Client: An arginine, with its long, positively charged side chain, stands on a helix at the site my nanobody faces. The target is intraflagellar transport protein 22 homolog, from flatworms.

Target sequence: MNRLKLLVVGPIECGKSYLCNFLSESVEQVSEEYRPTCGVRIIEYELNTTIVNKPCKVELELWDLSGNRKYESCWPACFKGSHGIIFVYNPDHSEHIKELEDWYALIF

Starting nanobody: EVQLVESGGGLVQAGGSLRLFCAASGFTVSDYLTAWLRQAPGKRREWVALITSDGNPYYADSVKDRFTISRDNAKNTVSLQMNSLKPEDTAIYFCARVDEGTRFLWGQGTQVTVSS

Here is the predicted structure of the unmutated complex.
């Protein structure tokens, strides 16, 4: 069984809720937890896919981080063990790509 | 006119020590998370140490127990003490002010070269 941890980062106004709505229509959401002391929402999905021509179940954890600096002491713990980043951005703002580069360097 | 300026890089023998400094101007360094990152030739920039605004330090596994990050609020600086240096620590070292919703503020970098 594969478990993947992905960080969801990006500007608040760029549609993180649209990502969650899309995933809820395509995959089964197993749980959701908000940790207010860390400003993080953890959403678990069960995903049925094919890896190397074999059906596989993947347990996906999305860690939706607040970028608010008052939670920065929690960020190192949230970054640890992550397999990747989902960066949600507004395509009309090309400068967001450079923000992704900065966050990638800090996280990995 | 906010900026970060790194200094203290140089050539050092393996097993030696160096102390890097990151001087902040135009803002108060203790209001932000400050990180040290490094980039070796042909490799991507990677983090090595960070200190949160409330003063808690964190380290990458590759440098843990050898590097120490600290902050001097009176001088408005963040420093990186690097001990037991290895040739694989050779890189350009950058400090960064981490901020939400915008690009990080980066210094220009200081070269550290560790000879065997």
């Amino acid at each position: 069984m594969n478990r993947l941890k992905l960080l969801v980062v990006g500007p608040i106004e760029c549609g993180k809720s649209y990502l969650c709505n899309f995933l809820s229509e395509s995959v089964e959401q197993v749980s959701e937890e908000y940790r207010p002391t860390c400003g993080v929402r953890i959403i678990e999905y069960e995903l049925n896919t094919t890896i190397v021509n074999k059906p596989c179940k993947v347990e996906l954890e999305l860690w939706d981080l607040s970028g608010n600096r008052k939670y920065e002491s929690c960020w190192p713990a949230c970054f640890k063990g992550s397999h990747g980043i989902i960066f949600v951005y507004n395509p009309d703002h090309s400068e967001h790509i450079k923000e992704l580069e900065d966050w990638y360097a800090l996280i990995f | 006119e906010v900026q970060l300026v790194e200094s203290g890089g140089g050539l050092v023998q393996a097993g030696g020590s160096l102390r890097l400094f990151c001087a902040a101007s135009g803002f108060t360094v203790s209001d932000y998370l400050t990180a040290w990152l490094r980039q070796a030739p042909g490799k991507r920039r990677e983090w090595v140490a960070l200190i949160t605004s409330d003063g808690n330090p964190y380290y990458a596994d590759s440098v843990k127990d050898r590097f120490t990050i600290s902050r001097d609020n009176a001088k408005n600086t963040v420093s990186l003490q690097m001990n037991s240096l290895k040739p694989e620590d050779t890189a350009i070292y950058f400090c960064a002010r981490v901020d939400e919703g915008t690009r990080f503020l980066w210094g220009q970098g200081t070269q550290v070269t560790v000879s065997s």

Consultant: That is target Arg69. Every structure and outcome here is a computer prediction, with nothing measured in a lab. Numbering runs sequentially along each chain, not by an antibody scheme. Substitutions are always in the binder, and each step builds on the best design so far.

Client: Take Tyr32 to Phe, Ala35 to Tyr and Ser53 to Ala. Tyr32 rests on target Arg69, Ala35 grazes target Leu106, and Ser53 hydrogen-bonds to target Glu72. Is the variant predicted to bind tighter or looser?

Consultant: Looser, by prediction, with no reliable binding geometry. Losing the serine hydroxyl or crowding position 35 could be responsible.

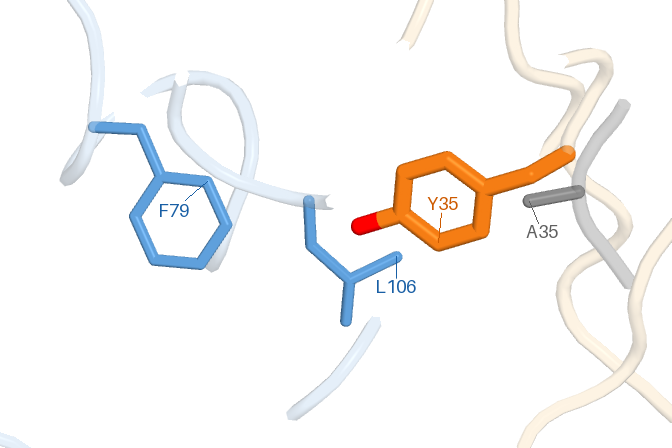
Ala35 to Tyr near target Phe79 and Leu106, with the old side chain gray, the new one orange and target residues blue. These views use one predicted model apiece and draw its polar contacts as dashes; some don't hold up in repeat predictions, and the text doesn't count them.

Client: Leu33 in CDR1 packs against target Glu72 and bonds to it through the backbone. Arg103 in CDR3 lies along target Lys98 and Glu99 and salt-bridges target Asp102. Do Leu33 to His and Arg103 to Trp sacrifice predicted strength?

Consultant: Yes, predicted strength drops sharply, and the placement becomes uncertain. Either ring may fit poorly where a flexible chain sits.

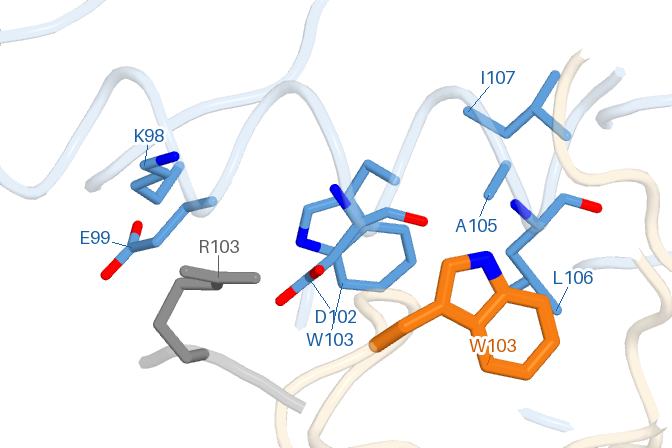
Arg103 to Trp, overlaid on the earlier pose, near target Lys98, Glu99, Asp102 and Trp103.

Client: Determine whether predicted binding rises after Leu33 to Tyr, Tyr58 to Leu and Val98 to Ala. Leu33 meets target Glu72, Tyr58 covers target Pro76 and bonds to target Ser73's backbone, and Val98 touches target Leu106.

Consultant: No, predicted binding falls steeply, leaving no trustworthy pose. Leu33 changes in both large losses, so it may resist replacement.

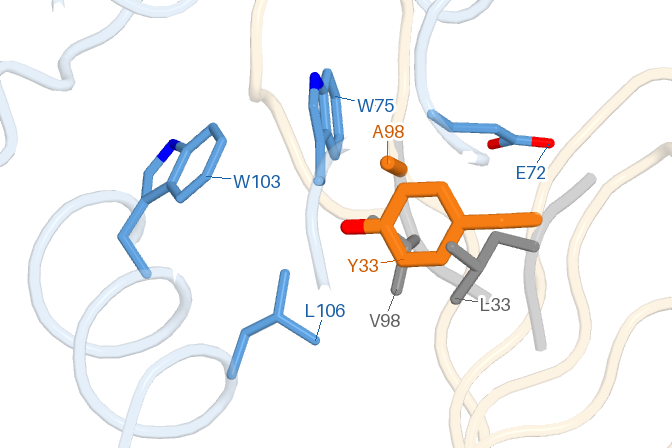
Leu33 to Tyr and Val98 to Ala near target Glu72, Trp75, Trp103 and Leu106.

Client: Tell me plainly whether Asp54 to Tyr, Asp99 to Asn and Arg103 to Asn help or harm. Asp54 skims target Glu72 and Ser73, Asp99 skims target Arg69 and Trp103, and Arg103 holds its salt bridge.

Consultant: They harm predicted binding, and no clear arrangement emerges. A short, polar asparagine at 103 may give up the arginine's contacts without replacing them.

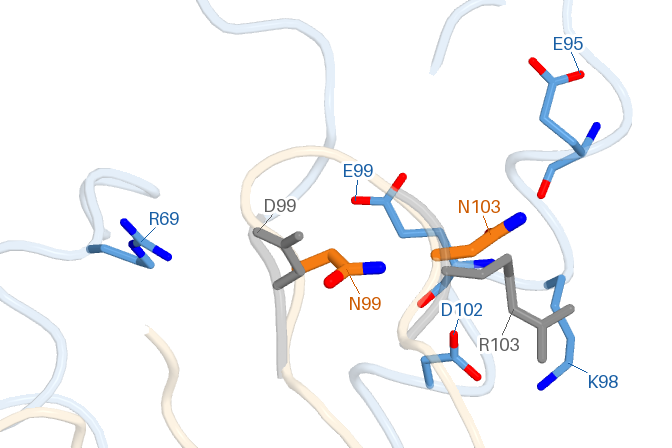
Arg103 to Asn and Asp99 to Asn near target Arg69, Lys98, Glu99 and Asp102.

Client: Would Tyr58 to Glu, Gly101 to Glu and Arg103 to Leu raise or lower predicted binding? Tyr58 covers target Pro76, Gly101 brushes target Glu99, and Arg103 pairs with target Asp102.

Consultant: They are expected to lower it, with no dependable pose. Added negative charge may suit this acidic stretch poorly, though no single substitution can be blamed.

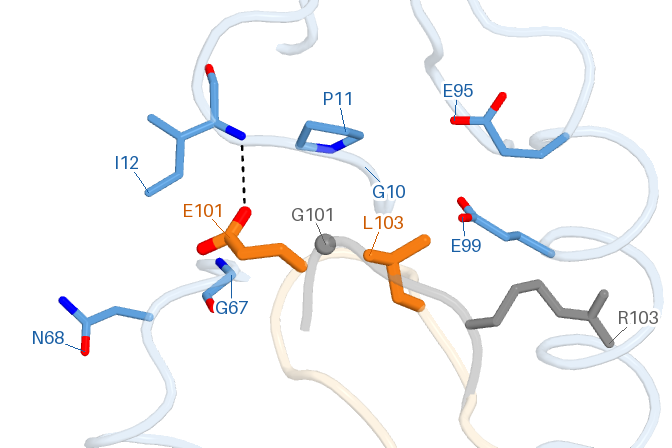
Arg103 to Leu and Gly101 to Glu near target Gly67, Asn68, Glu95 and Glu99.

Client: Consider Asp31 to Asn, Tyr32 to Gln and Gly101 to Leu. Asp31's backbone and Tyr32's side chain meet target Arg69, while Gly101 is near target Glu99. Is the modelled binding tighter or looser?

Consultant: Looser, by prediction, and the docking is unresolved. Target Arg69 loses an aromatic neighbor, and CDR3 may need the glycine's flexibility.

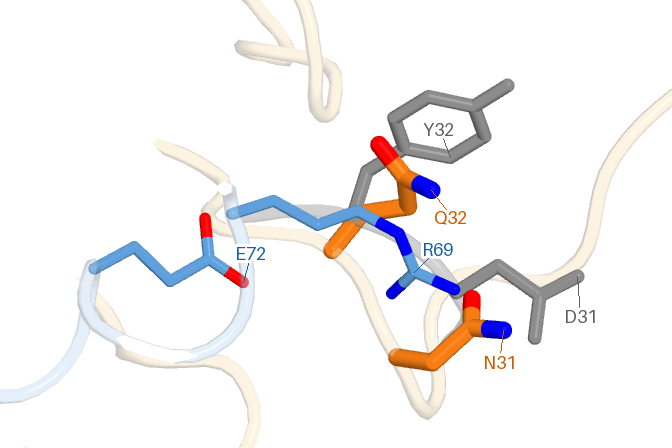
Tyr32 to Gln and Asp31 to Asn near target Arg69 and Glu72.

Client: Do Tyr32 to Glu, Leu33 to Pro and Tyr58 to Gln sacrifice computed strength? The originals rest on target Arg69, Glu72 and Pro76, respectively.

Consultant: Yes, a large loss is predicted, without a credible pose. Three packing side chains change together, and proline could distort the backbone that bonds to target Glu72.

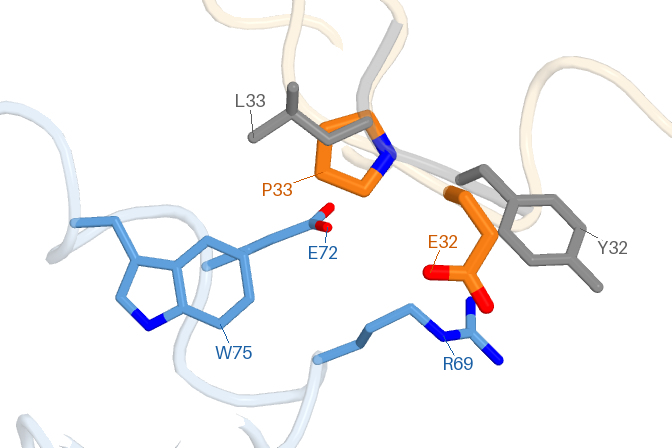
Leu33 to Pro and Tyr32 to Glu, overlaid on the earlier pose, near target Arg69, Glu72 and Trp75.

Client: Does predicted binding rise after Val98 to Thr, Asp99 to Ser and Phe104 to Leu? Val98 touches target Leu106, Asp99 skims target Arg69, and Phe104 packs against target Asp102, Trp103 and Leu106.

Consultant: Yes, predicted binding rises, and all three carry forward. Thr98 hydrogen-bonds to target Arg69 and Glu72, Ser99 stays peripheral, and Leu104 retains the packing and backbone bond with target Asp102. Binder Trp47 gains a bond to target Ile107's backbone, while binder Arg44 releases target Phe108. Threonine offers a hydroxyl at valine's size, a plausible advantage, though not an isolated one.

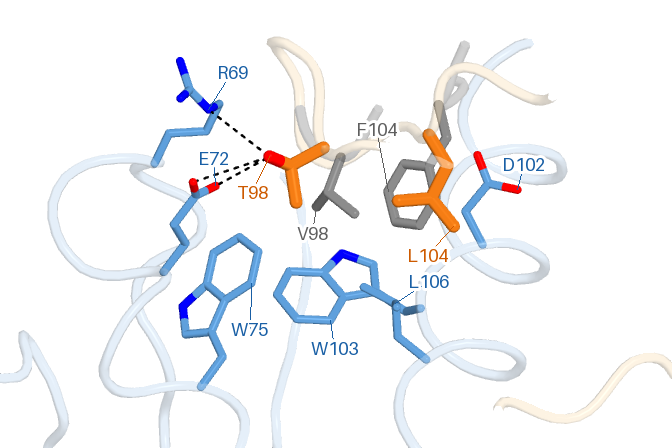
Val98 to Thr and Phe104 to Leu near target Arg69, Glu72, Asp102 and Leu106.

Client: Leu50 in CDR2 sits on target Pro76, and Ser99 hardly reaches target Arg69. Do Leu50 to Phe and Ser99 to Thr help or harm?

Consultant: Neither, really, in the predictions, so neither is kept. Phe50 extends to target Phe79 and Leu106, but binder Thr98 trades its hydrogen bond with target Arg69 for packing. The effects may cancel.

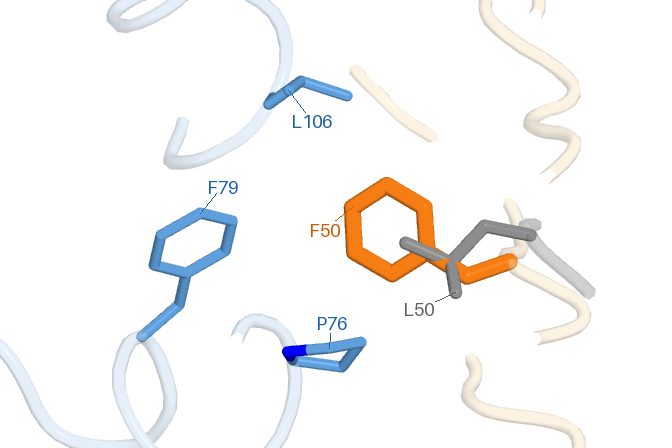
Leu50 to Phe near target Pro76, Phe79 and Leu106.

Client: Would Ala35 to Phe, Thr52 to Ser and Thr102 to Ile raise or lower computed binding? Ala35 grazes target Leu106, Thr52 touches target Ser73, and Thr102 hydrogen-bonds to target Glu99 and Trp103.

Consultant: They are predicted to lower it considerably, and the binder finds no settled position. As with tyrosine earlier, a ring at 35 may lack room.

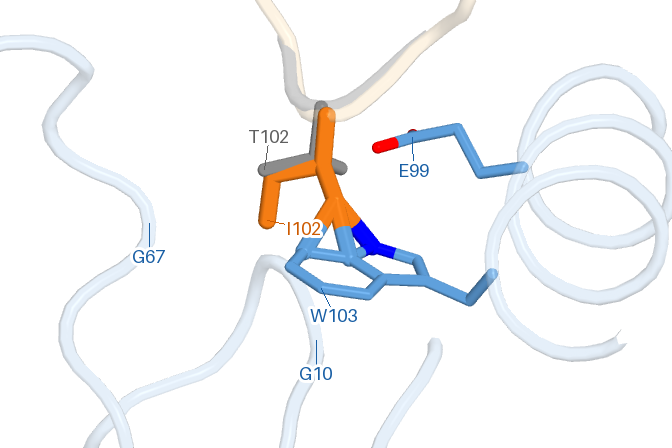
Thr102 to Ile near target Gly67, Glu99 and Trp103.

Client: Now take Ala35 to Leu, Leu50 to Ile and Gly101 to Asn, at positions beside target Leu106, Pro76 and Glu99, respectively. Is the variant expected to be tighter or looser?

Consultant: Much looser, as modelled, with no convincing pose. Two very small residues grow, and either could disturb the fit.

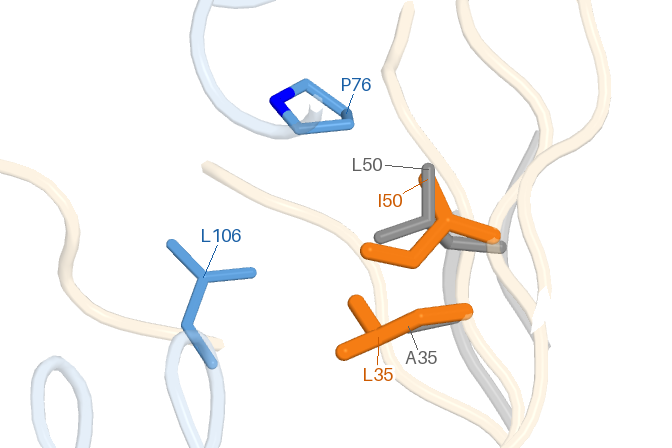
Leu50 to Ile and Ala35 to Leu near target Pro76 and Leu106.

Client: Do Leu50 to Phe, Gly101 to Ser and Leu104 to Val sacrifice modelled strength? Leu50 contacts target Pro76, Gly101 brushes target Glu99, and Leu104 holds target Asp102.

Consultant: Yes, predicted strength falls heavily, and the geometry is doubtful. Phe50 is tolerated alongside Thr99, so suspicion falls on the other two.

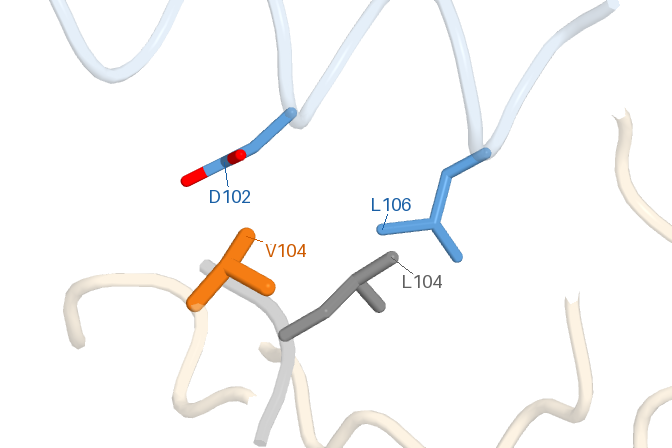
Leu104 to Val near target Asp102 and Leu106.

Client: Determine whether computed binding rises after Thr52 to Ser, Ser99 to Asp and Thr102 to Phe. Thr52 touches target Ser73, Ser99 skims target Arg69, and Thr102 bonds to target Glu99 and Trp103.

Consultant: No, predicted binding stays flat, and the best design so far stands. Ser52 and Asp99 make only glancing contact. Phe102 packs against target Trp75 and Trp103, perhaps compensating for the lost hydrogen bonds.

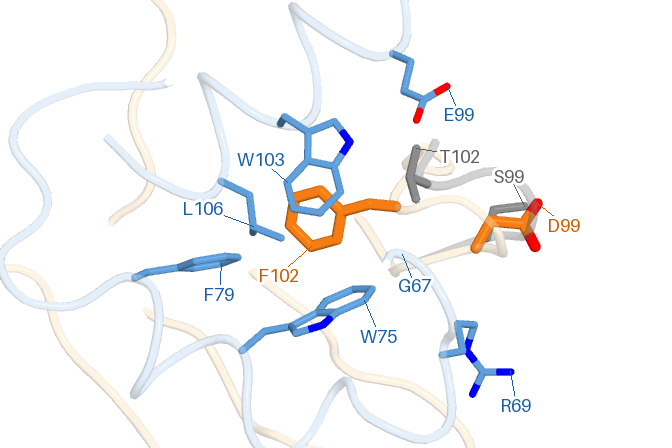
Thr102 to Phe and Ser99 to Asp near target Arg69, Trp75, Glu99 and Trp103.

Client: Plainly, do Asp31 to Glu, Tyr32 to Met and Leu104 to Val help or harm? The first two positions meet target Arg69, the third target Asp102.

Consultant: They harm predicted binding greatly, and no firm pose remains. Val104 features in two large losses, so branching beside its backbone may disturb the bond to target Asp102. Replacing Tyr32 could also contribute.

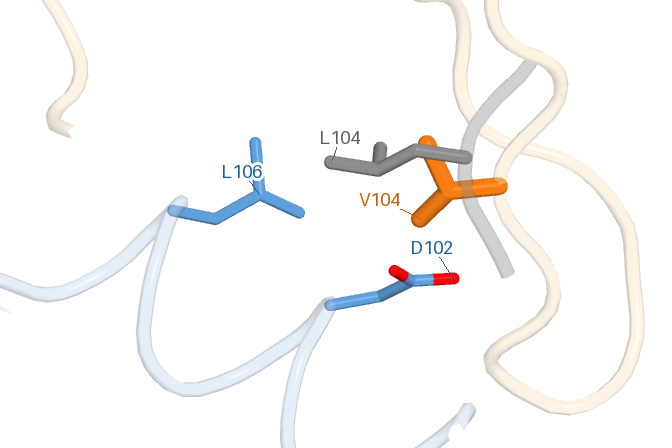
Leu104 to Val beside target Asp102 and Leu106.

Client: Would Asp54 to Thr, Thr98 to Val and Gly101 to Arg raise or lower predicted binding? Asp54 grazes target Ser73, Thr98 bonds to target Arg69 and Glu72, and Gly101 brushes target Glu99.

Consultant: They are expected to lower it sharply, with the placement unclear. Valine cannot make threonine's side-chain hydrogen bonds, and Gly101 is again replaced, so either may matter.

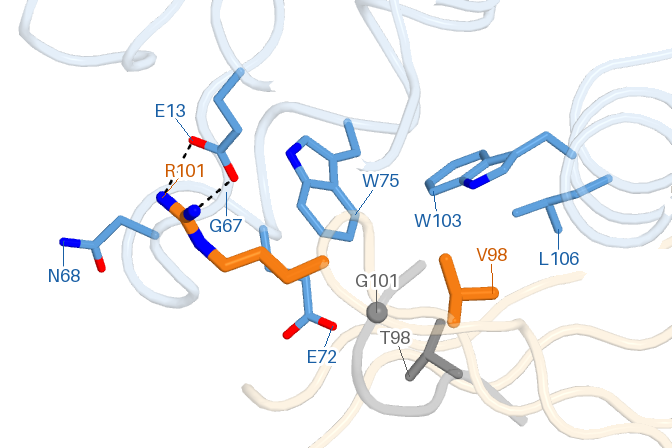
Thr98 to Val and Gly101 to Arg near target Asn68, Glu72, Trp75 and Trp103.

Client: Leu50 rests on target Pro76, and Ser99 just reaches target Arg69. With Leu50 to Ile and Ser99 to Ala, is modelled binding tighter or looser?

Consultant: Tighter, by prediction, and both carry forward. Ile50 stays on target Pro76, joined by binder Leu33 and Thr52, while binder Ser53 bonds to target Ser73. Ala99 remains marginal. The loops may seat better around the proline, and the earlier loss with Ile50 probably reflects its companions.

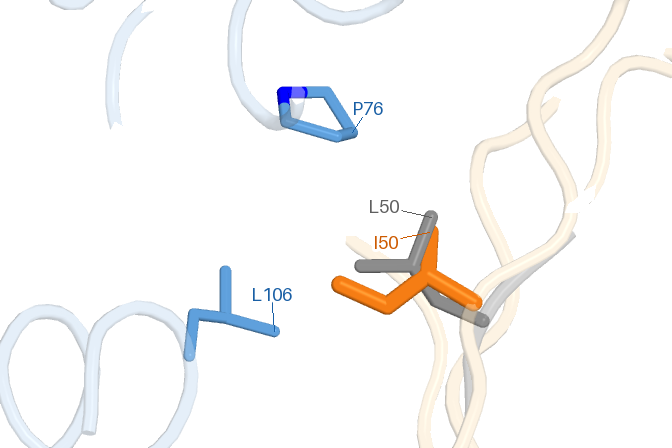
Leu50 to Ile near target Pro76 and Leu106.

Client: Do Thr52 to Pro, Thr102 to Gln and Arg103 to Leu sacrifice predicted strength? Thr52 touches target Ser73 and Pro76, Thr102 bonds to target Glu99 amid broader packing, and Arg103 salt-bridges target Asp102.

Consultant: No, predicted strength improves, and all three are kept. Pro52 rests on target Ser73, Gln102 has no lasting contact, and Leu103 packs against target Trp75, Asp102 and Trp103. Binder Glu100 gains a salt bridge to target Arg69. Burying leucine against the tryptophans may outweigh the lost charge pair, although Leu103 also appears in an earlier loss, so context matters.

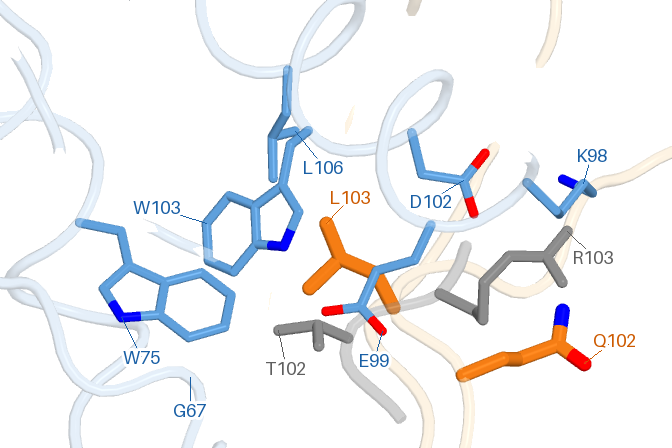
Arg103 to Leu and Thr102 to Gln near target Trp75, Glu99, Asp102 and Trp103.

Client: Which design is best overall?

Consultant: That last one. It is predicted to bind far better than the start, with moderate confidence in its interface.

Final nanobody: EVQLVESGGGLVQAGGSLRLFCAASGFTVSDYLTAWLRQAPGKRREWVAIIPSDGNPYYADSVKDRFTISRDNAKNTVSLQMNSLKPEDTAIYFCARTAEGQLLLWGQGTQVTVSS

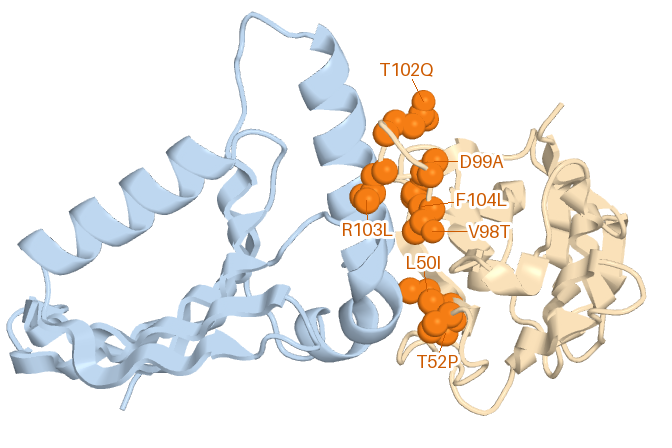
The whole final complex, target pale blue and binder pale orange, with side chains that differ from the start as orange spheres.

Client: What does this target want from a binder?

Consultant: The predictions favor polar partners for target Arg69 and Glu72: a hydroxyl at binder 98, an acid at 100, and CDR1 backbone bonds supported by Tyr32 and Leu33. Target Pro76 suits nonpolar packing from binder Leu33, Ile50 and Tyr58. Binder Leu103 covers target Trp75 and Trp103, while binder Leu104 and Trp106 hold target Asp102. In the framework, binder Leu37, Arg44 and Trp47 meet target residues 104 to 108. Binder positions 52, 99 and 102 accept some variety.

The predictions argue against enlarging binder Ala35, replacing Gly101, Tyr32, Leu33 or Tyr58, and putting valine at 104. Each of those appears only in combination, so these cautions remain inferences.